The target is the UPF0735 ACT domain-containing protein EC1_19550, from Bacillota.

Target sequence: MSKFFVVSSDILPEVLEKVIEARTLLISGKAKRISEAVKEVGISRGTFYKYKDAVFSLDQDQSRRNAVVSMIIKNEKGALSKVLSLVSVKQVNVLAINQTIPINGIHNLSLTLDITDLEISIQALLKLMEAMPMVDKAELVAVE

Starting binder sequence: SFDEFLAELEKMSIEELEALIARFRAELKEIKREYIESEDIDDDEYKAKSAAVKPRIAHSLLALSQKKQQQ

Computed backbone of the complex, before any changes:
């Protein structure tokens, strides 16, 4: 588990300030693509990805890459398969699936998702999942 | 076809599924390296290539989970 510290921007290497600046451009919509954001601030994509989950500003939301989602779905043939196909279409990489044996037609499961490439909010993804006929509930348990 | 892939997953052993997942994860890692480190592919190419692999990982993990529950 990573330790985080609070430091003044005055002592940050310039490259780390540029990573934060690139994130600000993406969040604000001034840049639509990572390629645009990193070009604007003068860093490589590699530099951005190296530090984007390690450096944050206090006055901006912290970006997280992994999410744990708890789901209740109907125990129907192909139900979980359809959920996984939806998640994958949204550029989510499934890291782990934890499920229990279904009881009384109720299937409880936990998905560990790499959401680094997710282009919509995690809340929007949860709404899409709950809109599926076989999904009774989808809740965000943790963001790491 | 993807449907044929899904059908093949049902026939695989735990060991075969684990090897398959490792292979797909390695493929995705190489695609990420091409995009992030070497910058050989652009944003659209990365999205297309990763979208081809991510569902295969997800469904292989599902098949593995189901096989382990049968034991």
């Amino acid at each position: 588990m990573s330790k985080f510290f609070v430091v003044s921007s005055d002592i940050l290497p310039e490259v780390l300030e540029k990573v934060i600046e690139a994130r600000t451009l993406l969040i604000s919509g001034k840049a639509k693509r990572i390629s645009e954001a990193v070009k604007e601030v003068g860093i490589s994509r590699g530099t951005f990805y190296k530090y984007k989950d390690a450096v944050f500003s206090l006055d901006q939301d912290q970006s997280r890459r992994n999410a744990v989602v708890s789901m209740i779905i109907k125990n129907e043939k192909g139900a979980l398969s359809k959920v996984l196909s939806l998640v994958s279409v949204k550029q989510v990489n499934v890291l782990a699936i934890n499920q229990t044996i279904p009881i009384n037609g109720i299937h409880n499961l936990s998905l560990t998702l790499d959401i680094t490439d997710l282009e919509i909010s995690i809340q929007a993804l949860l709404k899409l999942m709950e809109a599926m006929p076989m999904v009774d509930k989808a809740e965000l348990v943790a963001v790491e | 076809s993807f449907d044929e892939f899904l059908a093949e997953l049902e026939k695989m052993s735990i060991e075969e599924l684990e090897a398959l997942i490792a292979r797909f994860r390695a493929e995705l890692k190489e695609i990420k390296r091409e995009y992030i480190e070497s910058e050989d592919i652009d944003d659209d190419e990365y999205k297309a290539k990763s979208a081809a692999v991510k569902p295969r990982i997800a469904h292989s993990l599902l098949a593995l989970s189901q096989k382990k529950q049968q034991q």

All structures and binding outcomes here are computer predictions, not measurements.

The first mutant carried Y46→H, in the binder's third helix, where the tyrosine had rested against target D117 and hydrogen-bonded to it. The mutation was predicted to have no real effect on binding, so the starting design remained the reference, the best design so far and the parent of the next mutant. The histidine made no lasting contact, and binder I36 and E39 lost contacts with target G46 and R45, respectively. The tyrosine's bond was apparently dispensable.

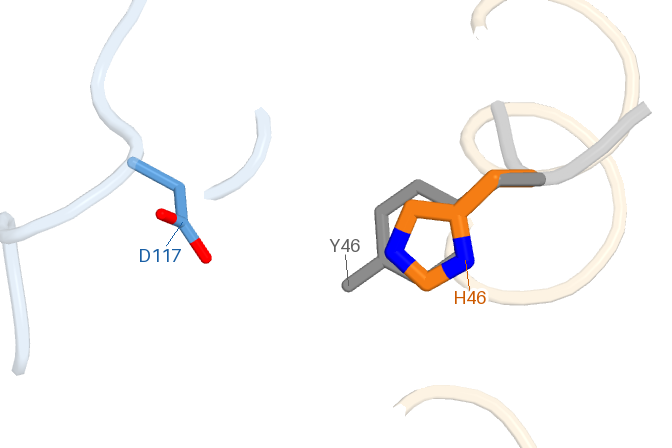
Y46→H near target D117, with the old side chain in gray, the new one in orange and target residues in blue. Throughout, dashed lines are the polar contacts of just the one model drawn; some don't hold up in repeat predictions, and the text doesn't count them.

K54→Y, in the same helix, replaced a lysine that had hydrogen-bonded to target Q91, lain against Q91 and N93, and formed a salt bridge with D117. With this mutation, the modelled binder gripped the target far better, and the mutant became the reference. The tyrosine gave up the polar bonds and spread across target S88, Q91, V92 and N93, while binder K47 lost its backbone bond to Q91. A broad, rigid ring probably suited this patch because it buried surface, whereas a flexible lysine's bonds must compete with water.

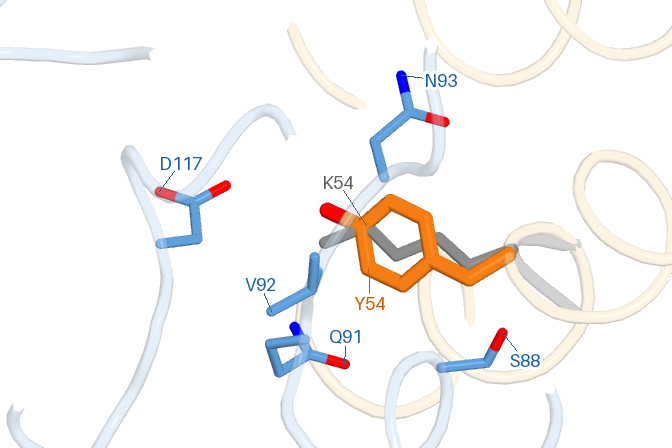
K54→Y with target S88, Q91, V92, N93 and D117.

I36→D altered the binder's second helix, where the isoleucine had leaned on target G46 and Y49 and shared a backbone hydrogen bond with G46. The predicted affinity roughly equalled that of the reference, and the mutation was not kept. The aspartate found no stable partner, and binder Y35 and E39 lost contacts with target R45. These losses came at little cost, suggesting that this region contributed only modestly.

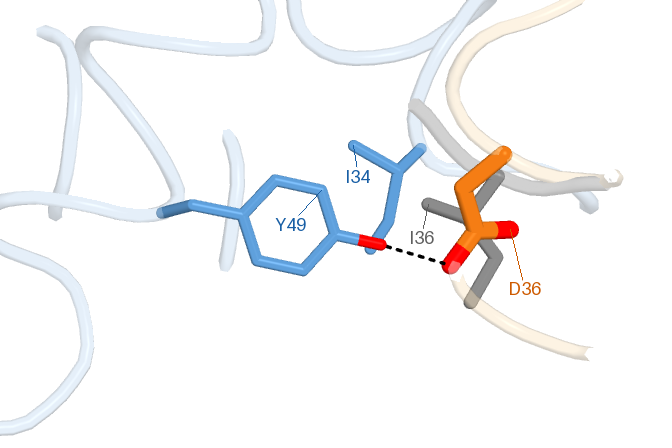
I36→D with target I34 and Y49, the old binder superimposed on the new pose.

S38→D fell in the loop between the binder's second and third helices, at a serine with no persistent target contact. It seemed to diminish affinity in the model and was dropped. The aspartate also stayed clear of the target, and binder D43 gained a hydrogen bond to the backbone of target S35. The contacts did not explain the decline.

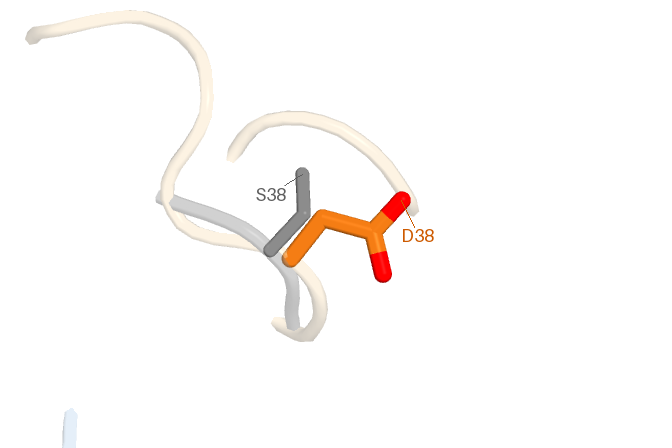
S38→D, with no target residue near enough to be drawn.

I41→E changed a residue in that loop whose backbone had hydrogen-bonded to target R45. Modelled in complex with the target, the mutant was seemingly no different as a binder, and the reference stood. The glutamate kept the bond, and binder K32 came to rest against target Y49. A bond made by the main chain can often survive a complete change of side-chain chemistry.

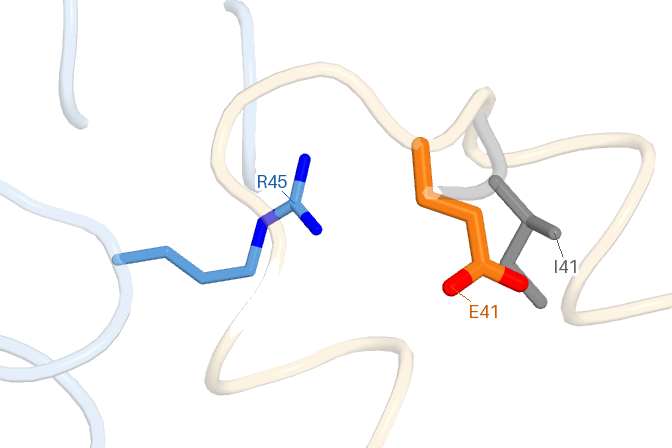
I41→E with target R45.

Q69→I lay near the end of the third helix, where the glutamine had touched target Q99 and hydrogen-bonded to its backbone. The mutation was predicted to improve binding and joined Y54 in the reference. The isoleucine lost the bond but stayed against Q99. An exposed hydrogen bond is often worth little, and a nonpolar side chain may have covered this end of the target strand more favorably.

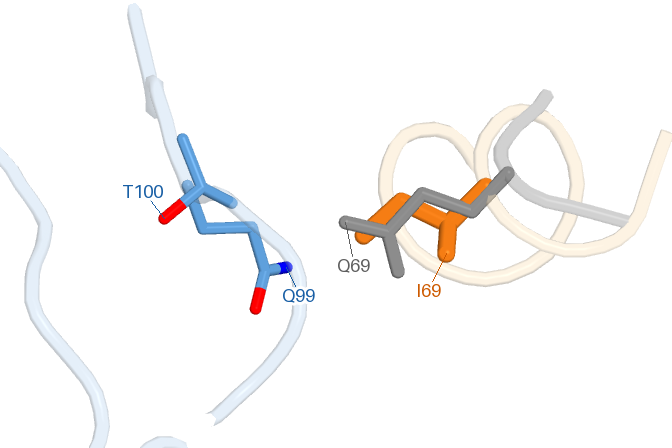
Q69→I with target Q99 and T100.

E39→A shortened a binder loop residue that had lain against target R45 and hydrogen-bonded to its backbone. With the alanine, the binder was expected to grip the target about the same, and the mutation was set aside. The new side chain only grazed R45, but the backbone of binder S38 picked up a bond to that arginine, perhaps compensating for the loss.

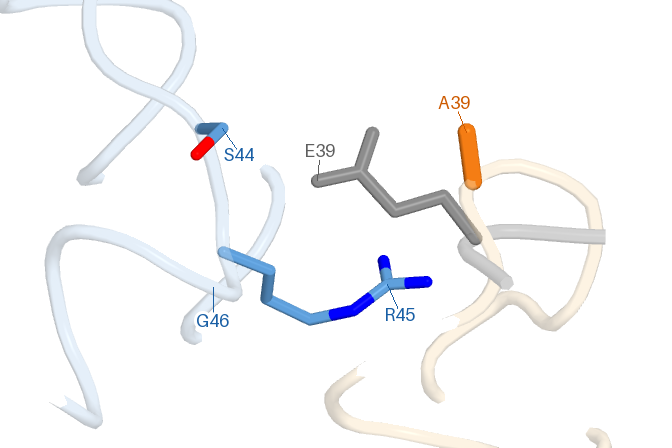
E39→A with target S44, R45 and G46.

D43→L/K47→F/S65→D changed three positions in the third helix. Binder D43 had touched target R33 and hydrogen-bonded to S35. Binder K47 had lain against target Q91 and formed a salt bridge with E119, though it sat near the like charge of R33. Binder S65 had hydrogen-bonded to target Q99. The computed affinity trailed that of the reference by a wide margin, and none of the mutations was kept. The leucine shifted to target K32, touching it and sharing a backbone bond. The phenylalanine met Q91 and bonded to it through the backbone but could not pair with E119, while the aspartate preserved the bond to Q99. Binder Y35 and E39 also lost contacts with target R45. Putting hydrophobic groups among charged target residues may have been costly, but no single mutation could be blamed.

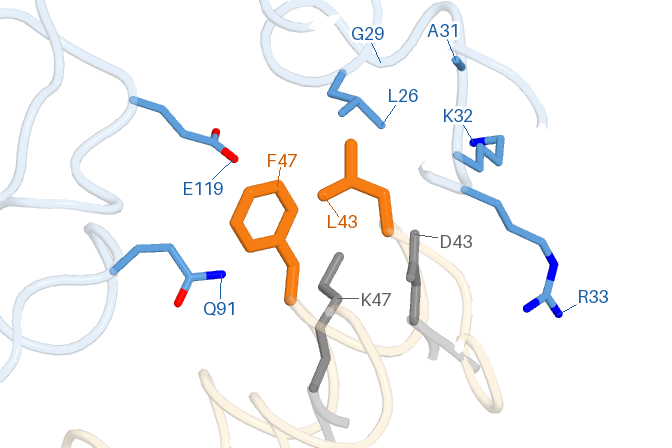
K47→F and D43→L with target L26, G29, A31, K32, R33, Q91 and E119.

S50→F, midway along the third helix, replaced a serine that had hydrogen-bonded to target Q91. It appeared to lower the predicted affinity and was discarded. The phenylalanine merely brushed Q91, and binder Y46 lost its hold on target D117. Unlike the ring at position 54, this one found little surface to cover, and it probably offered nothing in return for the lost polar bond.

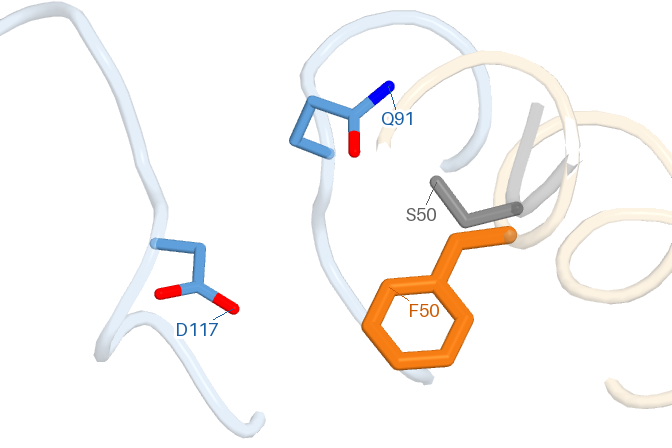
S50→F with target Q91 and D117.

I57→T changed a third-helix residue that had only skimmed target N93 and V94. The modelled mutant seemed to bind about as well as the reference, which was retained. The threonine made similarly faint contact, and binder S65 settled against target I97. This position appeared peripheral enough to accept a smaller, more polar side chain.

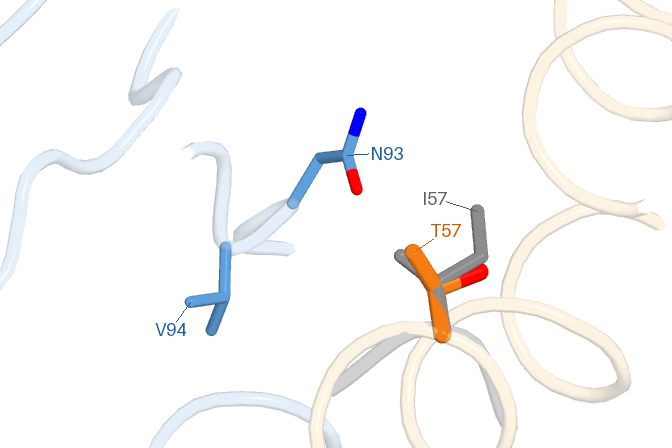
I57→T with target N93 and V94.

K47→T altered on its own the binder lysine that had touched target Q91 and paired with E119, close to R33. The mutation was predicted to weaken binding and was not carried forward. The threonine scarcely reached Q91, and the salt bridge disappeared. Binder H59 gained contacts with target S81 and S85, while binder E39 and Y46 lost some with target R45 and D117. The lysine's reach and its attraction to E119 probably outweighed any repulsion from R33, which would also fit the triple mutant containing F47.

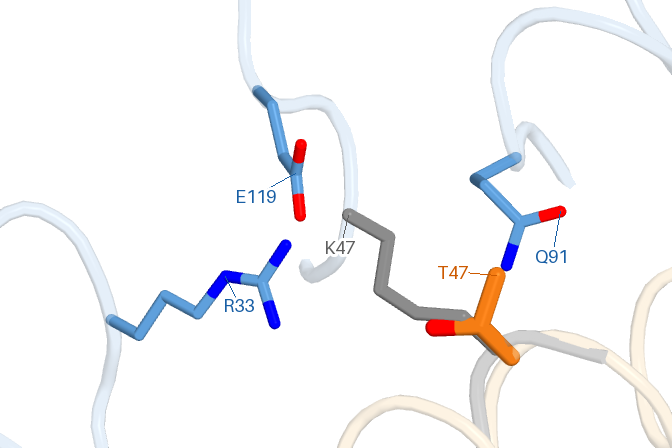
K47→T with target R33, Q91 and E119.

I36→D/S50→K/P55→L combined a mutation in the second helix with two in the third. Binder I36 had rested on target G46 and Y49, S50 had hydrogen-bonded to target Q91, and P55 had touched target S88. With these mutations, the binder was predicted to grip the target better, and all three entered the reference. The aspartate lay against target I34 and bonded to R45 through its backbone. The lysine kept the bond to Q91 and added a salt bridge with target D117, the former partner of K54. The leucine covered target L84, S85 and S88, with a backbone bond to S88. Elsewhere, binder K47 regained its backbone bond to Q91 and H59 reached target L84, while Y35 and E39 lost contacts with R45. Since I36→D alone had been neutral in an earlier reference, the salt bridge and the leucine's fuller packing were plausible causes, as was removing a proline from a helix. Their contributions were not separated.

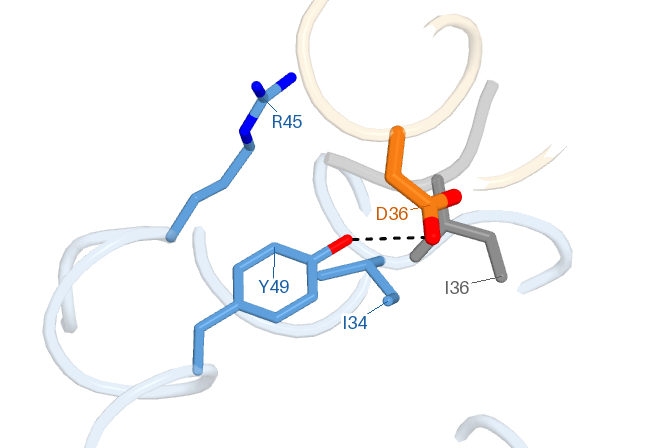
I36→D with target I34, R45 and Y49, the old binder superimposed on the new pose.

D43→E lengthened an acidic binder residue that now formed a salt bridge with target R33. The expected affinity matched that of the reference, so the aspartate stayed. The glutamate made no enduring contact, suggesting that this salt bridge added little.

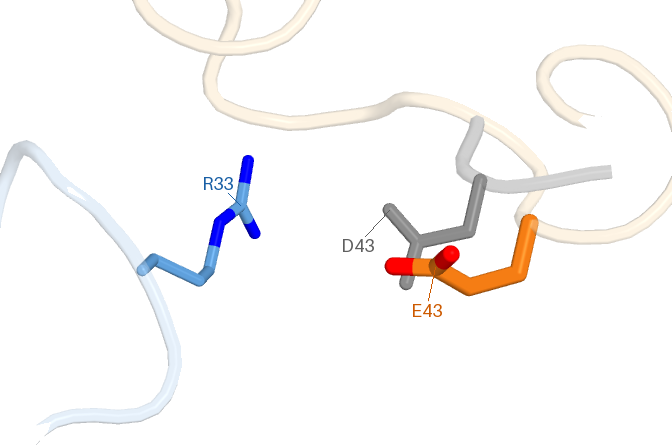
D43→E with target R33.

R25→K, in the second helix, replaced an arginine that had hydrogen-bonded to the backbone of target L95. It seemed to leave the predicted affinity intact and was not adopted. The shorter lysine kept the charge but lost the contact, so that bond was apparently not essential.

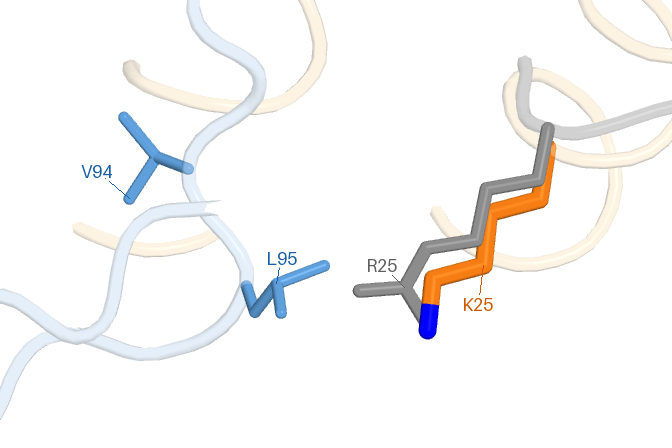
R25→K with target V94 and L95.

I41→S changed the binder's loop isoleucine, which by now only grazed target R33. In the modelled complex, the mutant was seemingly neither stronger nor weaker, and the reference was unchanged. The serine's backbone formed a hydrogen bond to R33. As with the earlier glutamate, the identity of this side chain seemed to matter little.

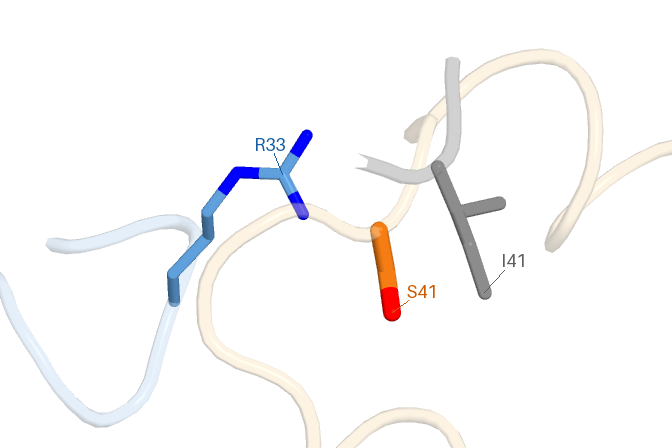
I41→S with target R33.

I57→P altered the binder residue lying in light contact with target N93 and V94. The mutation was computed to weaken binding and was left behind. The proline just reached N93, and although binder S65 gained contact with target Q99, L55 lost its contact with target L84 and its backbone bond to S88. Threonine had been tolerated here, so the likely cause was the backbone: proline cannot donate a helical hydrogen bond and may have distorted the binding helix.

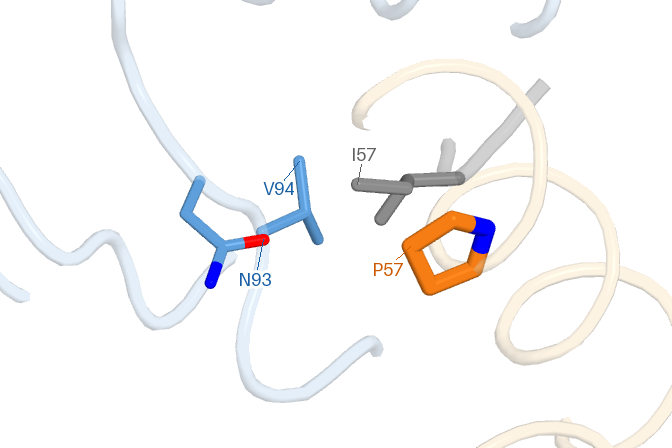
I57→P with target N93 and V94.

R25→V/D36→V/H59→M spanned the second and third helices. Binder R25 had bonded to the backbone of target L95, and D36 had touched target I34 and made a backbone bond to R45. Binder H59 had hydrogen-bonded to target S81 and lain against S81 and L84. With these mutations, the modelled binder gripped the target worse, and the reference was kept. V25 made no lasting contact, V36 stayed against I34 and shared a backbone bond with it, and M59 only brushed L84. Binder L55 also lost its packing against target S88. Positions 25 and 36 had tolerated other substitutions, making the loss of the histidine a reasonable suspect, though it was never tested alone.

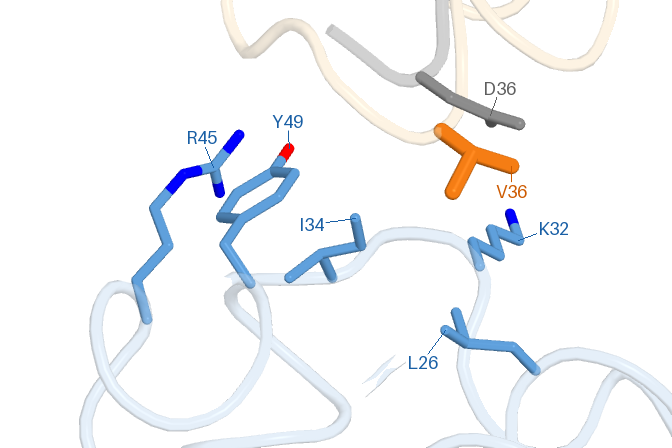
D36→V with target L26, K32, I34, R45 and Y49.

The best design overall carried I36→D/S50→K/K54→Y/P55→L/Q69→I. It was predicted to bind far better than the starting design, and its interface was modelled with confidence.

Final binder sequence: SFDEFLAELEKMSIEELEALIARFRAELKEIKREYDESEDIDDDEYKAKKAAVYLRIAHSLLALSQKKIQQ

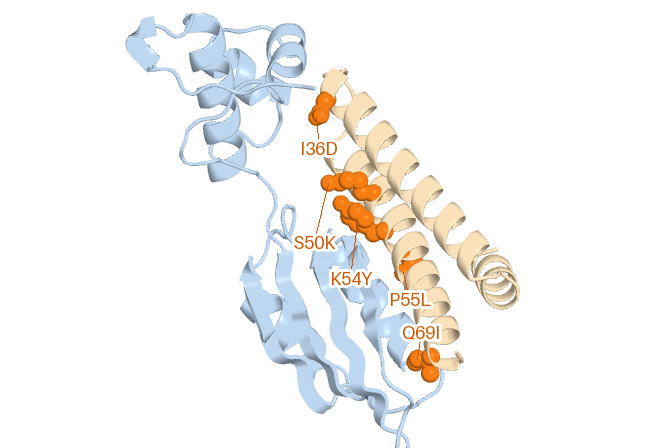
The final complex, with the target in pale blue, the binder in pale orange and side chains that differ from the start as orange spheres.

The predictions favored an interface carried mainly by the binder's unbroken third helix. The clearest preference was for an aromatic tyrosine at 54, spanning target S88, Q91, V92 and N93, followed by a nonpolar isoleucine at 69, which ended up against target Q99 and I101. Binder L55, A58, L61 and L62 supplied a hydrophobic face for target L80, L84 and the strand from V94 to I97, with H59 and S65 hydrogen-bonding to target S81 and Q99, although none of these was tested by itself. Near target Q91, the predictions favored long, positive side chains: lysine at 47 for target E119 and, on the evidence of a combined mutant, lysine at 50 for target D117. The second helix and following loop mostly tolerated change and offered no clear gain. The changes to avoid, by these predictions, were a proline at 57, a phenylalanine at 50, loss of the lysine at 47, an aspartate at 38, and the combinations D43→L/K47→F/S65→D and R25→V/D36→V/H59→M.